Student: The target is a DUF4258 domain-containing protein from Chloroflexota, a family named for having no known function, and the binder is a nanobody. Residue numbers simply run along each chain shown.
Target sequence: MTWEEIKLQVSNEAKQLLEERHILEDEVRQVIHHAETEGEKLYLPDENRYLAKLGIGKATFYVEYSIEDGNYIVRSAYAHKAEIKG
Starting nanobody: QVQLQESGGGLVQAGGSLRLSCAASGSISSLSVWTWYRQAPGKQREWVATMFSFGATYYASSVEGRFTLSRDNAKNTVYLQMNSLKPEDTAVYYCNLLDGDGEYWGQGTQVTVSS

Here is the predicted structure of the unmutated complex.
Amino acid sequence: MTWEEIKLQVSNEAKQLLEERHILEDEVRQVIHHAETEGEKLYLPDENRYLAKLGIGKATFYVEYSIEDGNYIVRSAYAHKAEIKG
Amino acid sequence: QVQLQESGGGLVQAGGSLRLSCAASGSISSLSVWTWYRQAPGKQREWVATMFSFGATYYASSVEGRFTLSRDNAKNTVYLQMNSLKPEDTAVYYCNLLDGDGEYWGQGTQVTVSS
């Protein structure tokens, strides 16, 4: 599965947040794809909710999401422009 | 400029507990993101826990239910309470802070869990 094949569901609230923060849905797809293929994600206890991150360009993107019936429900996203060092 | 200081690491028997601290010197914003990573010898760095936006906390499945991330805003400090420790928790634990455009790392603190 490629990142372009990630099926997002984006609520009206999440759409507003992405627009306000200038985050593209394709960036969200890339972040979720990385989390799901590499297993690099965190969990919110007792909830169907995950946190993923990925560096794209000069920013680190964080995406909070849920999984339902093969769809990825976008809850929130945040971009942090930072110098990433290992 | 922010500097991070980890403390609280050490040697503990399996089943025991440790509390790691990461204190920031300097001013930090209310929108900071605090993360703990760990790295065992010869392994990739593992994302362990993040306190993201407005106090929400997320954990790796391997530590969920055993580790708790918290903070004391008055001291600019986050804590990682580690309970029911296992030998596989042995690693150097690193604190990471994202604040504004800055990313800051601590020096790491060693945690060793004996069987």
What does the binding site look like?

Tutor: It is a patch of neighboring strands, with the target's L42, L44, L51, Y62 and Y78 offering greasy and aromatic surface, and R49, K53, E64 and H80 adding charge and polarity. Loops around P45 and K85 form the edges. In the starting model, the binder's W47 and Y58 cover much of the strand surface. Every structure here, and every verdict on whether an edit helps, hurts or changes nothing, comes from computation, not from an experiment.

Student: Take Y to G at position 58 with Y to S at position 59. Y58 lies across the target's L42 to L44 and R49 to L51 and hydrogen-bonds to E64; Y59 pairs backbone to backbone with Y43 and rests on P45.

Tutor: The predicted effect is strongly negative, so the start remains the running best. The model finds no dependable placement for the mutant. Losing two aromatic side chains probably removes too much contact, though the pair can't be separated.

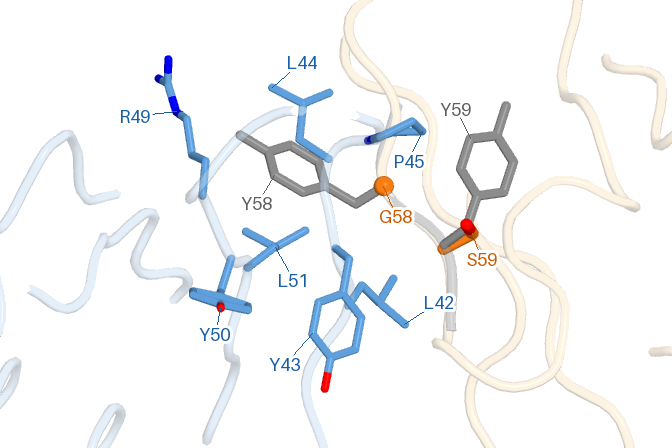
Y to G at position 58 and Y to S at position 59, near the target's L42, Y43, L44, P45, R49, Y50 and L51; old side chains are gray, new ones orange and target residues blue. Dashes in these pictures mark polar contacts in a single prediction; the text goes by what most predictions agree on, which may be fewer bonds.

Student: Next, T to I at position 57. T57 only grazes the target's Y43, L44 and P45.

Tutor: This single edit is predicted to be very harmful, and the running best is unchanged. No trustworthy pose emerges, and such slight contacts don't explain so large a drop.

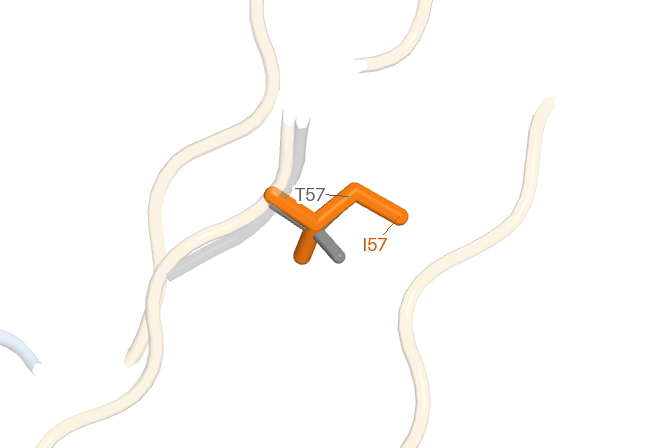
T to I at position 57, with no target residue close enough to be drawn.

Student: Now Y to L at position 58 plus E to D at position 103. Y58 has the broad contacts already described, and the E103 side chain hydrogen-bonds to the backbone of the target's I84.

Tutor: The mutant is predicted to bind far worse and is dropped. Its position on the target is left uncertain, and nothing here says which edit matters more.

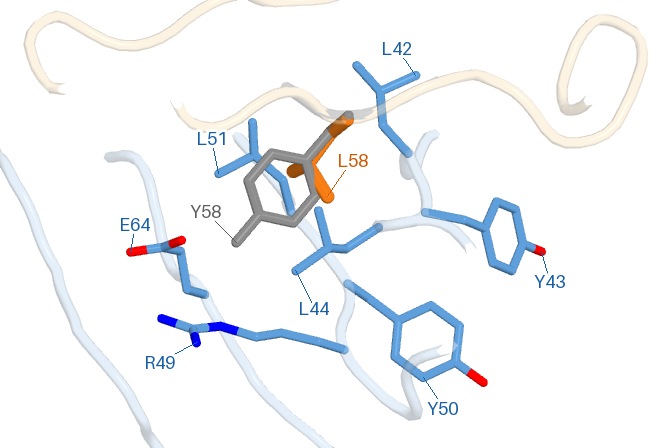
Y to L at position 58, near the target's L42, Y43, L44, R49, Y50, L51 and E64.

Student: What about Y to L at position 58 alone, replacing the same contacts with L42 to L44, R49 to L51 and E64?

Tutor: Binding is again predicted to diminish greatly, so the running best stands. The edit at 58 is enough by itself to lose a credible pose. Leucine is greasy, but it has neither the ring nor the hydroxyl of tyrosine, which likely matters here.

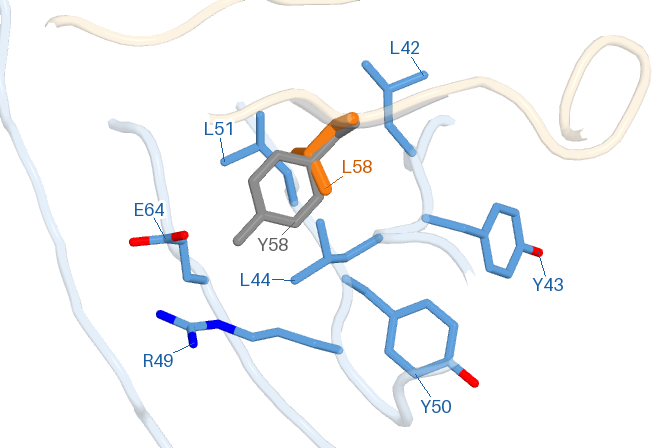
Y to L at position 58, alone, near the target's L42, Y43, L44, R49, Y50, L51 and E64.

Student: Then Y to Q at position 59 with G to I at position 100. Y59 has its backbone pairing with Y43 and its contact with P45, while the backbone of G100 hydrogen-bonds to the target's H80.

Tutor: The modelled interaction gets much weaker, and the edits are not kept. The complex has no reliable arrangement. Isoleucine's bulk may be unwelcome where glycine sat, but the glutamine could equally be responsible.

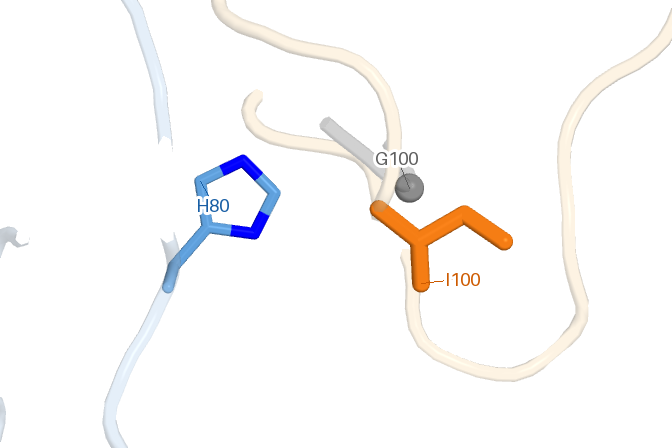
G to I at position 100, near the target's H80.

Student: Consider F to W at position 52 and Y to T at position 59. F52 sits against the target's L51, Y62, E64 and Y78; Y59 touches Y43 and P45 as before.

Tutor: A large negative effect is predicted, and the running best holds. The modelled interface is not one to trust. Tryptophan may be too big for the space phenylalanine fills, but the change at 59 clouds that reading.

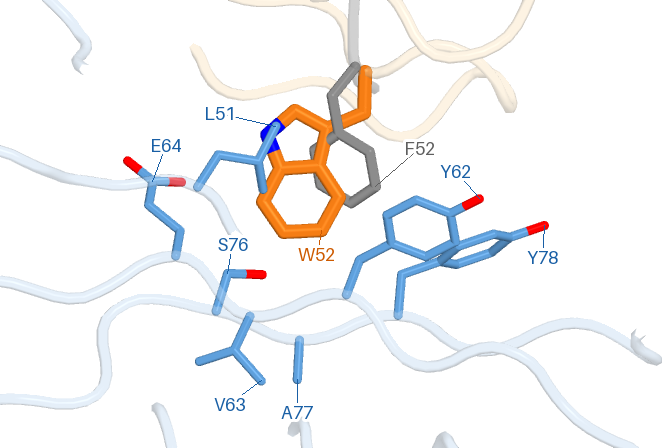
F to W at position 52, near the target's L51, Y62, V63, E64, S76, A77 and Y78.

Student: Try Y to H at position 58, alone. The tyrosine still spans L42 to L44 and R49 to L51 and bonds to E64.

Tutor: It is predicted to bind far worse, and the running best stays put. The model can't place this mutant with confidence either. Histidine is aromatic and polar, but its ring is smaller, so it probably covers less of the patch.

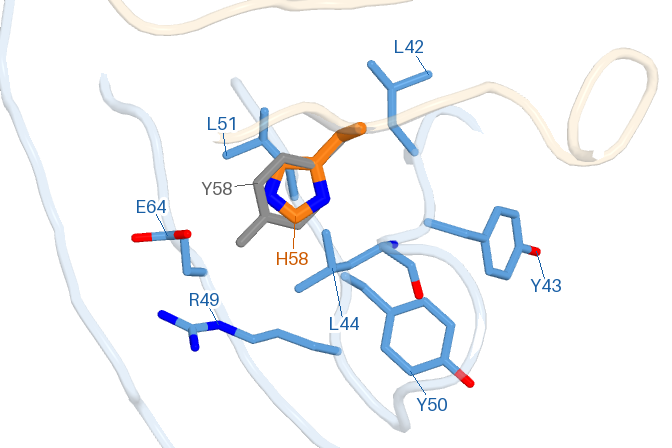
Y to H at position 58, near the target's L42, Y43, L44, R49, Y50, L51 and E64.

Student: And A to R at position 56? A56 makes no lasting contact with the target.

Tutor: This edit is predicted to boost binding by a wide margin and becomes the new running best. R56 now reaches the target's L44 and R49 and forms a salt bridge with E64. That opposite-charge pairing likely outweighs the nearness of R49, which is also positive. Y59 loses its contact with P45, and S61 its contact with Y43.

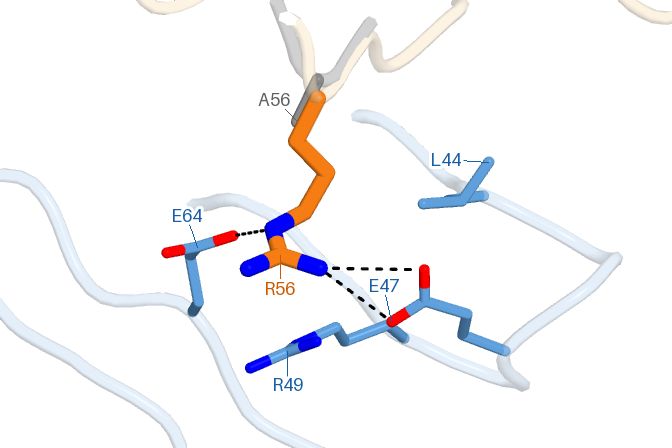
A to R at position 56, near the target's L44, E47, R49 and E64.

Student: On that design, Y to H at position 59. Y59 keeps only its backbone pairing with the target's Y43.

Tutor: The edit is predicted to be harmless, about level with the running best, which is kept. H59 makes the same backbone pairing, which presumably depends little on the side chain.

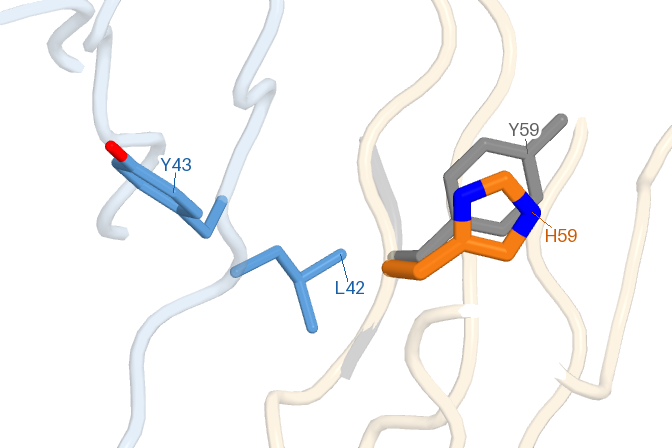
Y to H at position 59, near the target's L42 and Y43.

Student: Now F to Y at position 52 with Y to H at position 58. F52 rests on the target's L51 and Y78, and Y58 has its usual wide contacts and its bond to E64.

Tutor: The predicted effect is heavily negative, and neither edit is carried forward. No pose can be relied on. H58 alone had already done this to the starting design, so the mutant says little about Y52.

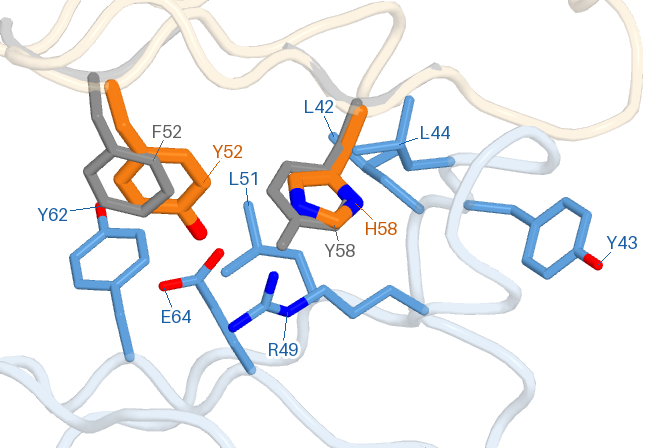
F to Y at position 52 and Y to H at position 58, near the target's L42, Y43, L44, R49, L51, Y62 and E64.

Student: Next, F to M at position 52 and G to D at position 100. F52 touches L51 and Y78, and the G100 backbone bonds to H80.

Tutor: The modelled interaction gets plainly stronger, making this the new running best. M52 touches the target's L51, Y62 and Y78, while D100 has no lasting contact and the bond to H80 is gone. Y59 regains P45, S61 regains Y43, and D101 now meets K85. Methionine's flexible, greasy chain may suit the patch, but the pair shares the credit.

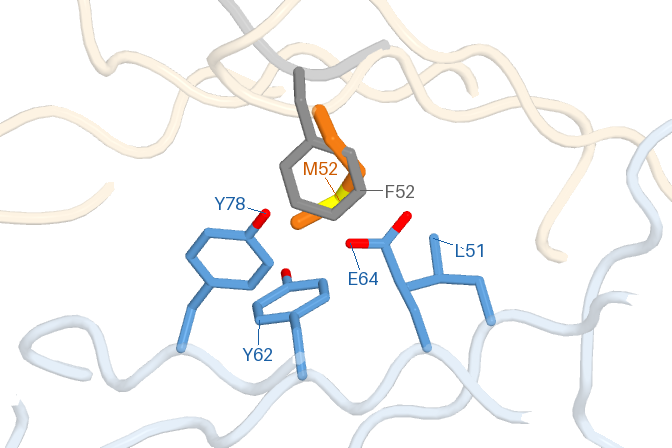
F to M at position 52, near the target's L51, Y62, E64 and Y78.

Student: Then F to S at position 54 with L to D at position 98. F54 just brushes the target's Y78, and L98 sits against Y62 and H80.

Tutor: This mutant is predicted to bind better, clearly so, and both edits enter the running best. S54 still only brushes Y78. D98 keeps its neighbors and adds a hydrogen bond to Y62, a plausible source of gain, though the edits came together. Elsewhere, the L31 backbone bonds to H80, V33 touches Y62, and Y37 bonds to K53.

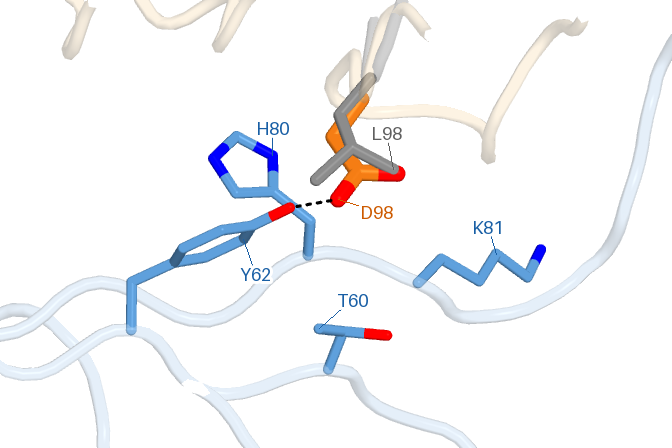
L to D at position 98, near the target's T60, Y62, H80 and K81.

Student: What of Y to V at position 58 and G to R at position 102? Y58 now bonds to both R49 and E64 besides its broad contacts; G102 skims K81, E83 and K85.

Tutor: Binding is predicted to drop sharply, so the running best is untouched. The model no longer commits to a pose. Valine is small and can't replace tyrosine's ring or hydroxyl, a likely problem, but R102 may contribute.

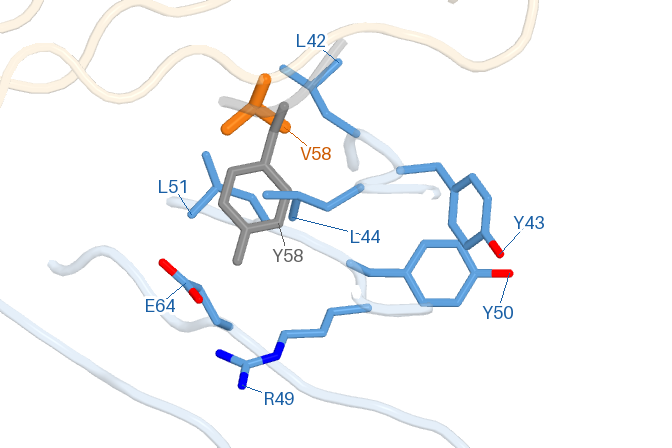
Y to V at position 58, near the target's L42, Y43, L44, R49, Y50, L51 and E64.

Student: Now T to F at position 50 with Y to D at position 104. T50 touches the target's L51, and Y104 touches K85 and G86.

Tutor: The pair is predicted to be very harmful and is set aside. F50 reaches L51 and Y62, and D104 gains a salt bridge with K85. Yet M52 loses both L51 and Y62, and the D99 backbone loses its bond to H80. Perhaps the bulky F50 displaces M52, but the two edits aren't separated.

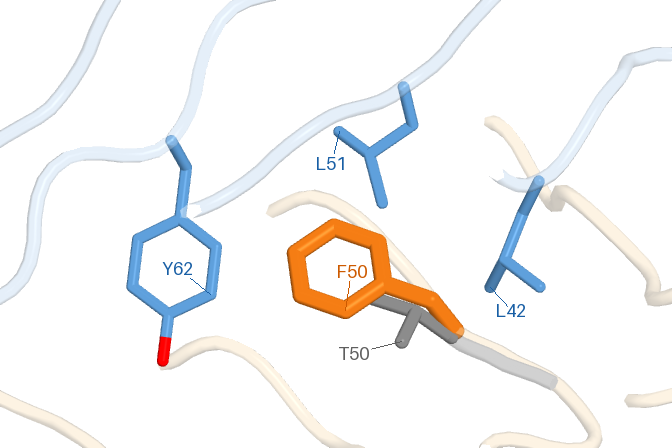
T to F at position 50, near the target's L42, L51 and Y62.

Student: How about V to A at position 33 and R to T at position 56? V33 touches Y62 and H80; R56 now lies along R49, without its earlier salt bridge to E64.

Tutor: Little change is predicted, and the running best is retained. A33 keeps Y62 only, T56 merely skims L44 and E64, and D99 loses its backbone bond to H80. Removing a positive charge beside R49 might offset the lost contacts.

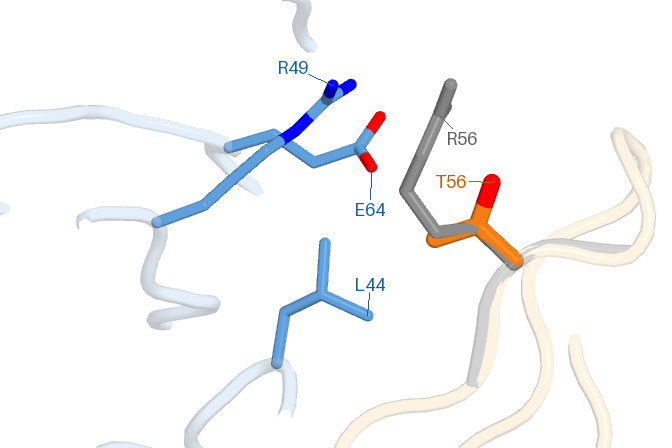
R to T at position 56, near the target's L44, R49 and E64.

Student: And L to V at position 31, whose backbone bonds to the target's H80?

Tutor: Predicted binding is essentially preserved, so the running best stays. V31 keeps that backbone bond and also touches H80, while D101 loses K85. Both side chains are greasy and similar in size, which fits the small effect.

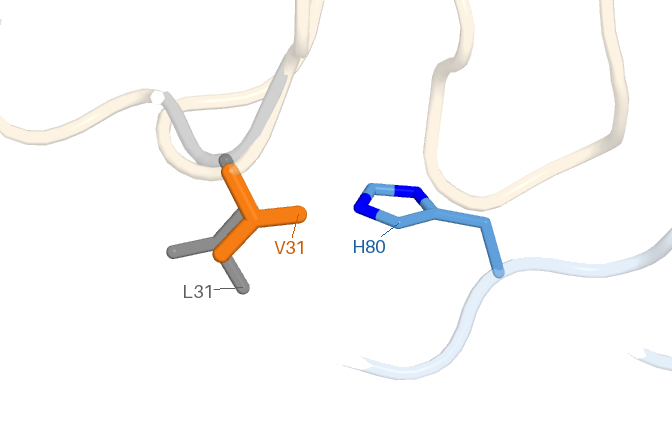
L to V at position 31, near the target's H80.

Student: Take Y to R at position 58 with E to F at position 103. Y58 has its broad contacts and bonds to R49 and E64; E103 pairs by backbone with E83 and K85 and touches I84.

Tutor: The mutant is predicted to bind far worse, and neither edit is adopted. No convincing pose remains. Arginine is long and polar but not aromatic, and it would put a positive charge near R49, a likely liability. F103 may add to the harm.

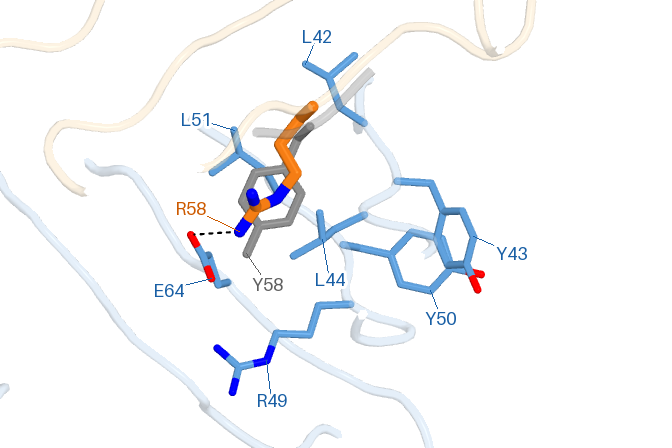
Y to R at position 58, near the target's L42, Y43, L44, R49, Y50, L51 and E64.

Student: Which design is the overall best, then?

Tutor: The one carrying M52, S54, R56, D98 and D100, predicted to bind far better than the start.
Final nanobody: QVQLQESGGGLVQAGGSLRLSCAASGSISSLSVWTWYRQAPGKQREWVATMMSSGRTYYASSVEGRFTLSRDNAKNTVYLQMNSLKPEDTAVYYCNLDDDDGEYWGQGTQVTVSS

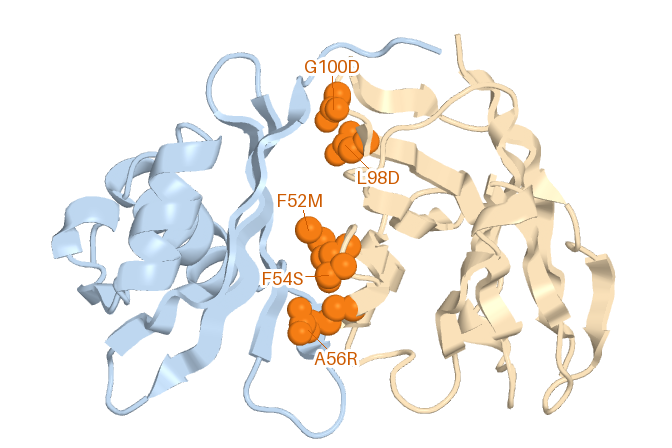
The whole final complex, with the target pale blue, the binder pale orange, and the side chains that differ from the start as orange spheres.

Student: So what does this target want from a binder?

Tutor: Above all, the predictions favor tyrosine at 58, a broad ring with a hydroxyl over the strands and near R49 and E64. G, L, H, V and R all did much worse there, L and H even alone. W47 covers the neighboring surface from E40 to K53, but was never varied.

At 52, a flexible greasy side chain facing L51, Y62 and Y78 looks favorable, though M came with D100, and W and Y were tried only beside other edits. D at 98, beside Y62 and H80, also looks good, with S54 sharing the credit. R at 56 helped the starting design by itself, but T there, paired with A33, later cost nothing, so its value seems to depend on context.

Position 59 accepts H, probably because its backbone does the work, and 31 accepts L or V. Avoid I at 57, and be wary of bulk at 50. A new salt bridge, like D104 with K85, is no guarantee of stronger predicted binding if other contacts are lost.